Biochemist: A helical proline stands out at one end of a leucine-rich site on our target, urease subunit gamma from Jannaschia sp.

The target sequence is: MNLTPREKDKLLISLAAMVARGRLERGCKLNHPEAIALITDYVVEGARDGRAVADLMEAGAHVITADQCMDGIAAMIHDVQVEATFPDGTKLVTVHHPIR

The starting minibinder, 94 residues long, is: SKEDENFVQLLKIMAEALAKAMKEGTAQDVADIKEAVMEIVKDIRKLPPGMSLQEFKELAEKLAKKLAAKGSPLAIRIAKRVLKKEKEWVKENQ

The predicted pose of the binder on its target:
Amino acid sequence: MNLTPREKDKLLISLAAMVARGRLERGCKLNHPEAIALITDYVVEGARDGRAVADLMEAGAHVITADQCMDGIAAMIHDVQVEATFPDGTKLVTVHHPIR
Amino acid sequence: SKEDENFVQLLKIMAEALAKAMKEGTAQDVADIKEAVMEIVKDIRKLPPGMSLQEFKELAEKLAKKLAAKGSPLAIRIAKRVLKKEKEWVKENQ
Repeated sequence: MNLTPREKDKLLISLAAMVARGRLERGCKLNHPEAIALITDYVVEGARDGRAVADLMEAGAHVITADQCMDGIAAMIHDVQVEATFPDGTKLVTVHHPIR
Repeated sequence: SKEDENFVQLLKIMAEALAKAMKEGTAQDVADIKEAVMEIVKDIRKLPPGMSLQEFKELAEKLAKKLAAKGSPLAIRIAKRVLKKEKEWVKENQ
């Protein structure tokens, strides 16, 4: 019995988000994979909670700010696209300009 | 960057260890592998962003040692796979 590739990706994202949250708590700036992971994890958890796609698209752009990230990261990330599982099915959530 | 790649690779190794414990292990195995993984997360949180190849090697070896110390057959098998993946990555990225 094996976890699917998508299930393994969720574990990876969760671990990366845990690291990123710990670094933010001590005032460290995030690099690229940490920023992606935090935004992605926010959307995944919000979808699990049954929040609306439109709400997650808007709220996902307020998870982290440009000054919480290393120089250039905000400009580098144009979109974060997440295939997330909601109580009523799997949907695509795209967070545009997620780091402001 | 190469340091971001080392960071992601260690997390992939850790995620695979958890996944294997959840699929194949007892509840005790899952608790043991989770405990070992979380200690490594704690260590990573203390470092600056990025990860040198040497830091990757040291953390992967520490994870393997913690897993082997748990003593169960599954934990030992996972420890060996962690070391195999660590050695492969180091060879490819030196």

How do they meet?

Structural biologist: The complexes are computed models, so every structure and outcome here is a prediction rather than a measurement. That proline is the target's Pro33. The binder's first helix runs from it, across target Leu15, Leu12 and Leu11, to the target's N-terminus. Its second helix and the following loop lie along target Met18, Val19, Arg23 and Arg26.

Biochemist: Each step alters the best design so far, the template. What does Arg45 to Gln do?

Structural biologist: It is predicted to boost binding and enters the template. Both side chains, in the second helix, hydrogen-bond to the backbone of target Met18 and rest against Val19 and Gly22. Binder Pro49 loses contact with target Asn31. Glutamine plausibly does the same job without placing positive charge near the target's arginines.

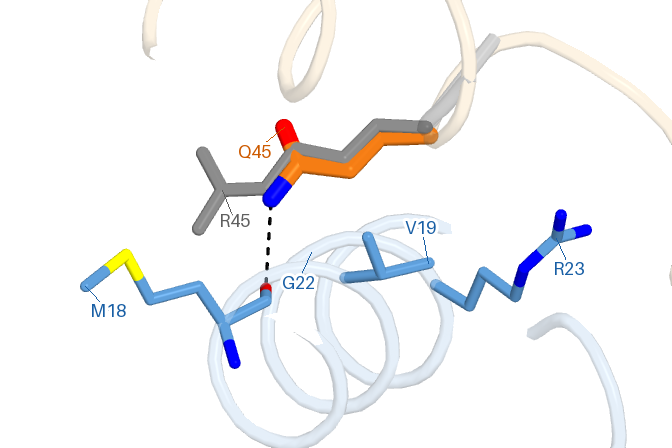
Arg45 to Gln, with the old side chain gray, the new one orange, and target Met18, Val19, Gly22 and Arg23 blue. Dashes in these pictures mark polar contacts in a single prediction; the text follows the consensus of the predictions, so the two can differ.

Biochemist: What about Ala15 to Trp?

Structural biologist: It scores far below the template. This first-helix alanine nestles against target Leu11 and Leu12. With tryptophan the binder has no reliable placement, so the new contacts are unknown, but the ring probably has no room.

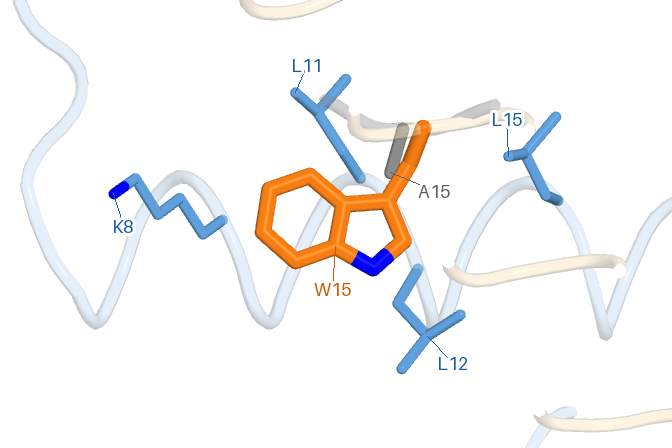
Ala15 to Trp, with target Lys8, Leu11, Leu12 and Leu15.

Biochemist: And Glu24 to Val?

Structural biologist: The prediction hardly moves, so the template stays. Neither residue at this first-helix position makes lasting contact with the target.

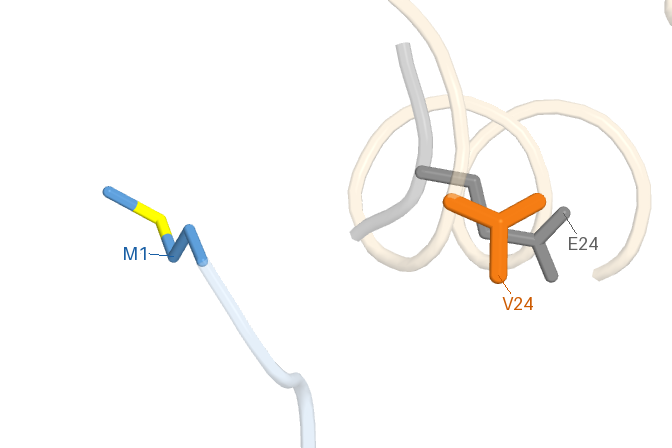
Glu24 to Val, with target Met1.

Biochemist: How does Leu11 to Gln in the binder fare?

Structural biologist: The modelled interaction gets much weaker. The leucine reaches from the first helix to target Leu12, Leu15 and Ala16. Glutamine keeps only Ala16, which binder Phe7 now also touches. A polar amide seems poorly suited to this oily patch.

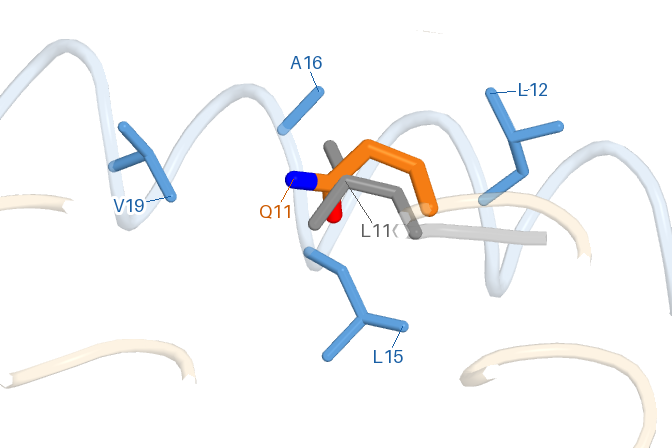
Binder Leu11 to Gln, with target Leu12, Leu15, Ala16 and Val19.

Biochemist: What happens with Phe7 to Tyr?

Structural biologist: It underperforms in silico. Either ring, on the first helix, lies against target Val19, Pro33 and Glu34, but with tyrosine, binder Leu11 loses target Leu15. The added hydroxyl may be awkward to bury or may nudge the helix.

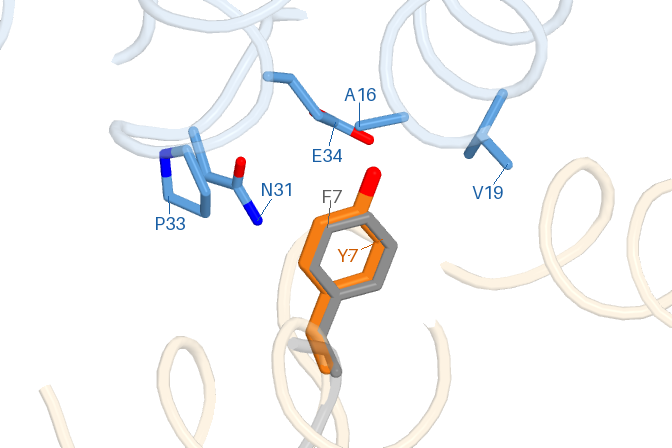
Phe7 to Tyr, with target Val19, Pro33 and Glu34.

Biochemist: And Lys23 to Glu?

Structural biologist: The modelled interaction gets stronger, and the substitution is carried forward. Lysine, late in the first helix, only grazes target Met1, Asn2 and Leu3. Glutamate settles against Met1 and Asn2, hydrogen-bonds to the Leu3 backbone and forms a salt bridge with target Lys8. Reversing the charge likely turns repulsion into attraction, outweighing the lost contact between binder Leu11 and target Leu12.

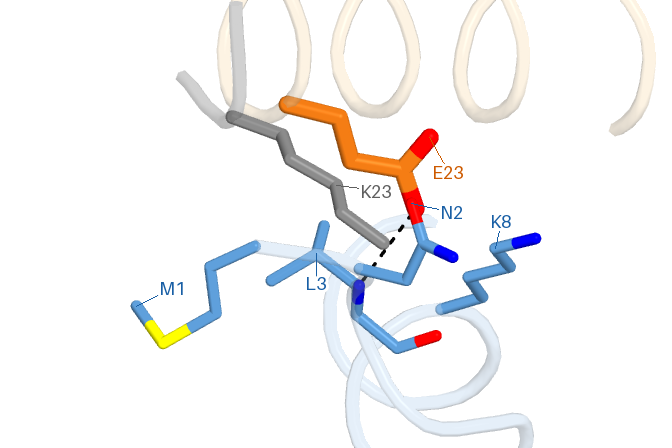
Lys23 to Glu, with target Met1, Asn2, Leu3 and Lys8.

Biochemist: What does Thr26 to Ser do?

Structural biologist: It scores about level with the template and is set aside. Both residues sit in a binder loop without steadily engaging the target.

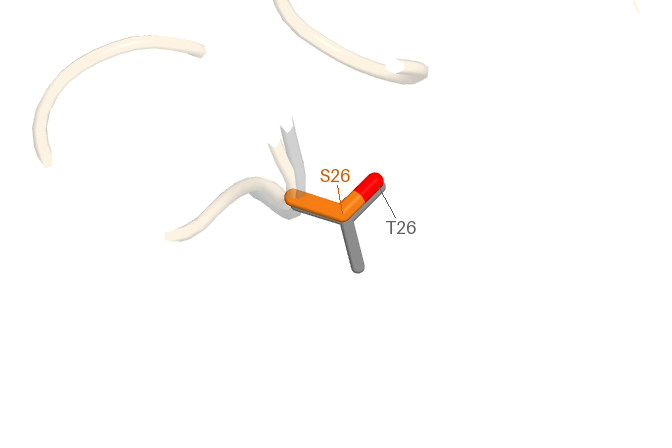
Thr26 to Ser, with no target residue close enough to draw.

Biochemist: How about Leu47 to Met?

Structural biologist: Predicted binding is essentially unchanged, and leucine stays. This loop residue hydrogen-bonds to target Arg23 and Arg26 through its backbone, as does methionine, which may explain the indifference.

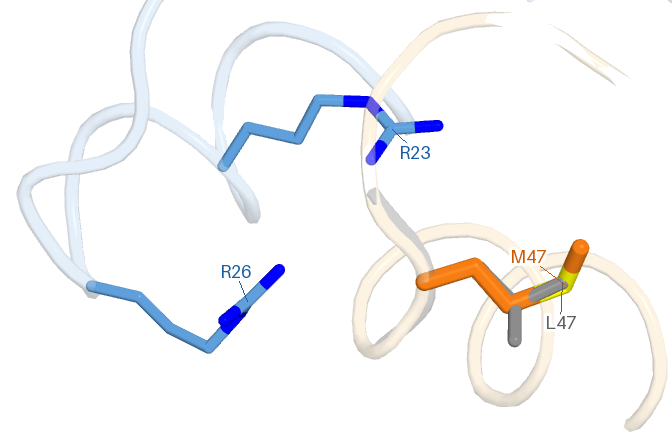
Leu47 to Met, with target Arg23 and Arg26.

Biochemist: What comes of Asp4 to Tyr?

Structural biologist: It is predicted to diminish binding. Aspartate, early in the first helix, hydrogen-bonds to target Asn31 and touches Pro33. Tyrosine spreads over Asn31, His32 and Pro33 without that bond, and binder Leu11 loses target Leu15. The bulky ring perhaps disturbs the fit farther along the helix.

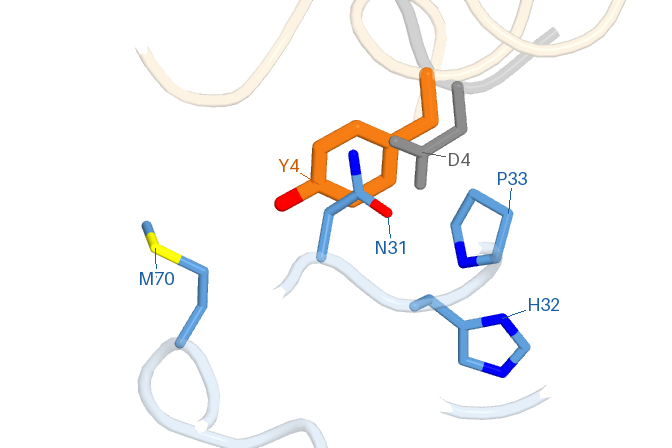
Asp4 to Tyr, with target Asn31, His32, Pro33 and Met70.

Biochemist: And the step from Gly50 to Ala?

Structural biologist: It outperforms the template in silico and replaces it. Neither loop residue holds on to the target, but neighbouring Pro49 gains contact with target Arg23 and a backbone hydrogen bond to Asn31. Alanine, being less flexible, may steady the loop. Binder Asp4 loses its own bond to Asn31, so that bond appears dispensable here.

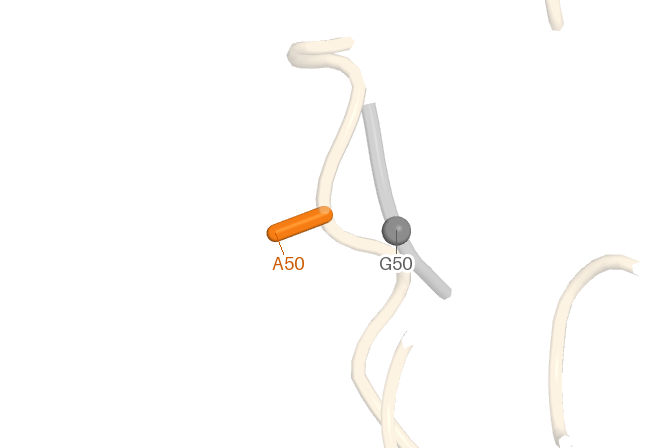
Gly50 to Ala, with no target residue close enough to draw.

Biochemist: How does Leu18 to Glu compare?

Structural biologist: It comes out about even by the score and is not kept. The first-helix leucine leans on target Leu15, whereas glutamate only brushes Leu11 and Leu15. Binder Val37 picks up contact with Leu15, possibly compensating.

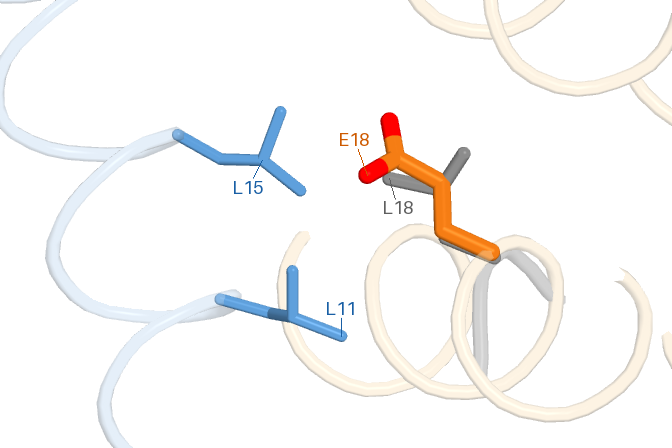
Leu18 to Glu, with target Leu11 and Leu15.

Biochemist: What about Met22 to Ile?

Structural biologist: The modelled interaction holds steady, and methionine stays. Both hydrophobic side chains reach from the first helix to target Leu3, apparently serving equally well.

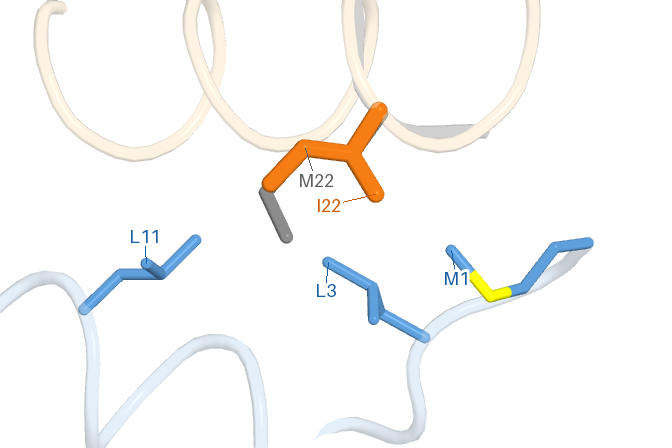
Met22 to Ile, with target Met1, Leu3 and Leu11.

Biochemist: And Pro49 to Asp?

Structural biologist: It is inferior by the score. The loop proline fits against target Arg23, Asn31 and Met70, with its backbone bonded to Asn31. Aspartate merely skims Arg23, and binder Lys46 loses its backbone bond to target Arg26. The ring probably supplies a shape and rigidity that negative charge cannot replace, even beside arginine.

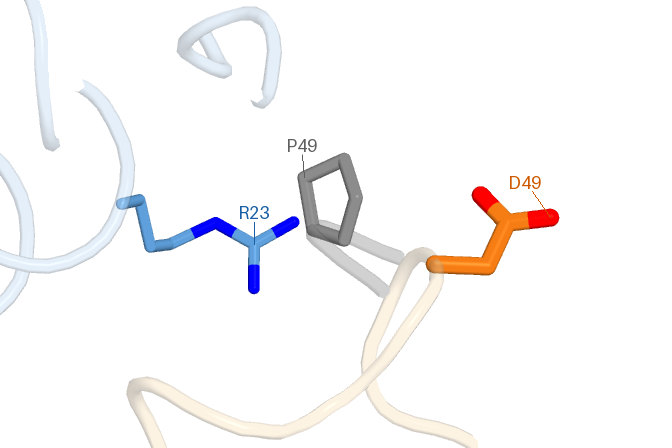
Pro49 to Asp, with the old binder laid onto the new pose and target Arg23 drawn.

Biochemist: What does Thr26 to Ser do on the current template?

Structural biologist: Again there is no appreciable predicted change, and threonine remains. The loop position still has no stable contact with the target.

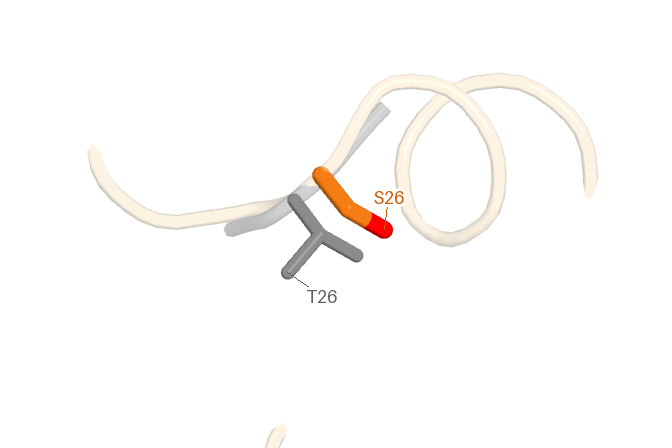
Thr26 to Ser, with no target residue near enough to show.

Biochemist: How about Leu18 to Gln?

Structural biologist: It roughly ties with the template, which stands. Like glutamate, glutamine trades leucine's contact with target Leu15 for a light touch on Leu11 and Leu15, while binder Val37 meets Leu15. The position seems to tolerate polar residues, charged or neutral.

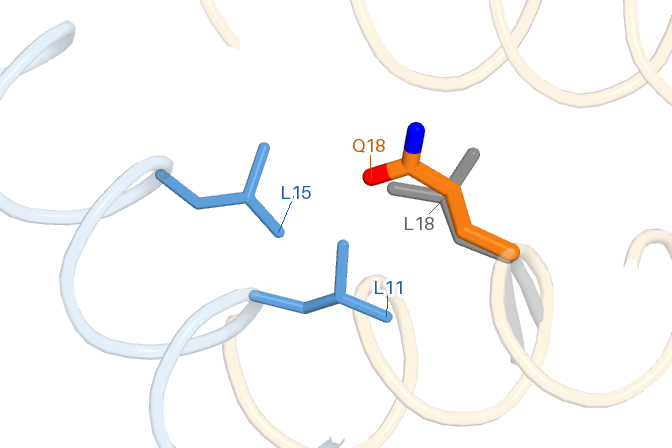
Leu18 to Gln, with target Leu11 and Leu15.

Biochemist: What follows from Lys46 to Glu?

Structural biologist: The substitution is neutral in silico and is not adopted. At the end of the second helix, either residue bonds to target Arg26 through its backbone, so side-chain charge appears to matter little.

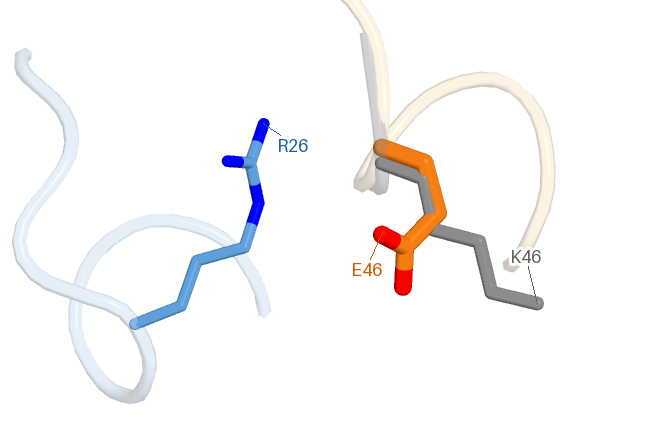
Lys46 to Glu, with target Arg26.

Biochemist: And Val37 to Leu?

Structural biologist: It scores much the same, so valine stays. The second-helix valine just reaches target Leu15, while leucine makes no consistent contact, and binder Leu18 loses Leu15 too. Those contacts look peripheral.

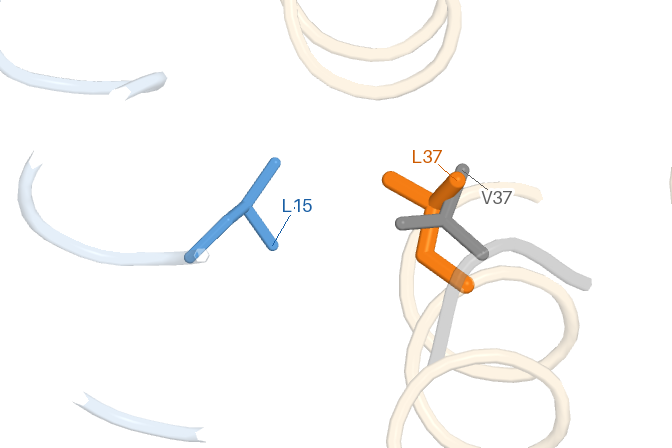
Val37 to Leu, with target Leu15.

Biochemist: How does Glu23 to Phe fare?

Structural biologist: It scores below the template. Phenylalanine covers target Met1, Asn2 and Leu3 but forfeits the Leu3 backbone bond and the Lys8 salt bridge. Contacts shift along the first helix: binder Ala19 moves from target Lys8 to Leu3, binder Met22 loses Leu3, and target Leu12 exchanges binder Ala15 for binder Leu11. Hydrophobic contact seems a poor replacement for glutamate's polar bonds.

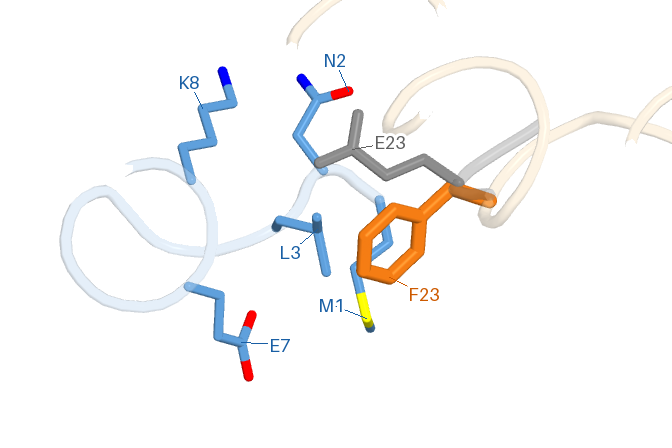
Glu23 to Phe, with target Met1, Asn2, Leu3 and Lys8.

Biochemist: What about Ile44 to Trp?

Structural biologist: The modelled interaction gets weaker. Both residues touch target Val19 from the second helix, while target Leu12 gains binder Leu11 and loses binder Lys12. The contacts don't clearly explain the result, though the larger ring may shift the binder.

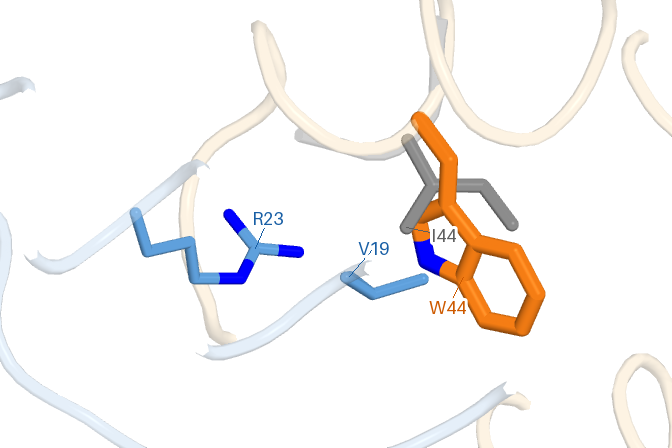
Ile44 to Trp, with target Val19 and Arg23.

Biochemist: Which design is best overall?

Structural biologist: The one carrying Arg45 to Gln, Lys23 to Glu and Gly50 to Ala. It scores far above the start, and its interface is predicted with confidence.

Its sequence is: SKEDENFVQLLKIMAEALAKAMEEGTAQDVADIKEAVMEIVKDIQKLPPAMSLQEFKELAEKLAKKLAAKGSPLAIRIAKRVLKKEKEWVKENQ

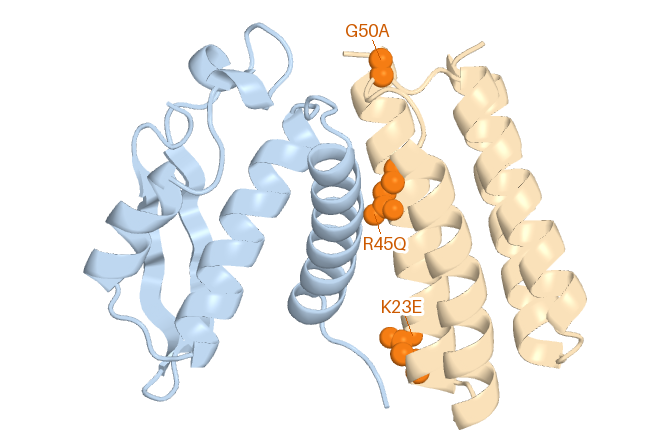
The final complex, with the target pale blue, the binder pale orange and the side chains that differ from the start as orange spheres.

Biochemist: So what does this target want from a binder?

Structural biologist: The predictions favor a snug hydrophobic face on the first helix: Phe7 against target Val19 and Pro33, Leu11 against target Leu15 and Ala16, and a small Ala15 against target Leu11 and Leu12. Around that face, they favor glutamate at binder position 23 for target Lys8 and the Leu3 backbone, neutral glutamine at 45 near the target's arginines, and Pro49 followed by alanine to seat the loop against target Arg23 and Asn31.

Binder positions 18, 22, 24, 26, 37, 46 and 47 tolerate the substitutions tried, with no clear predicted gain. The main things to avoid are great bulk at 15 and a polar side chain at 11. Smaller predicted penalties come with tyrosine at 4 or 7, phenylalanine at 23, tryptophan at 44 and aspartate in place of the proline at 49.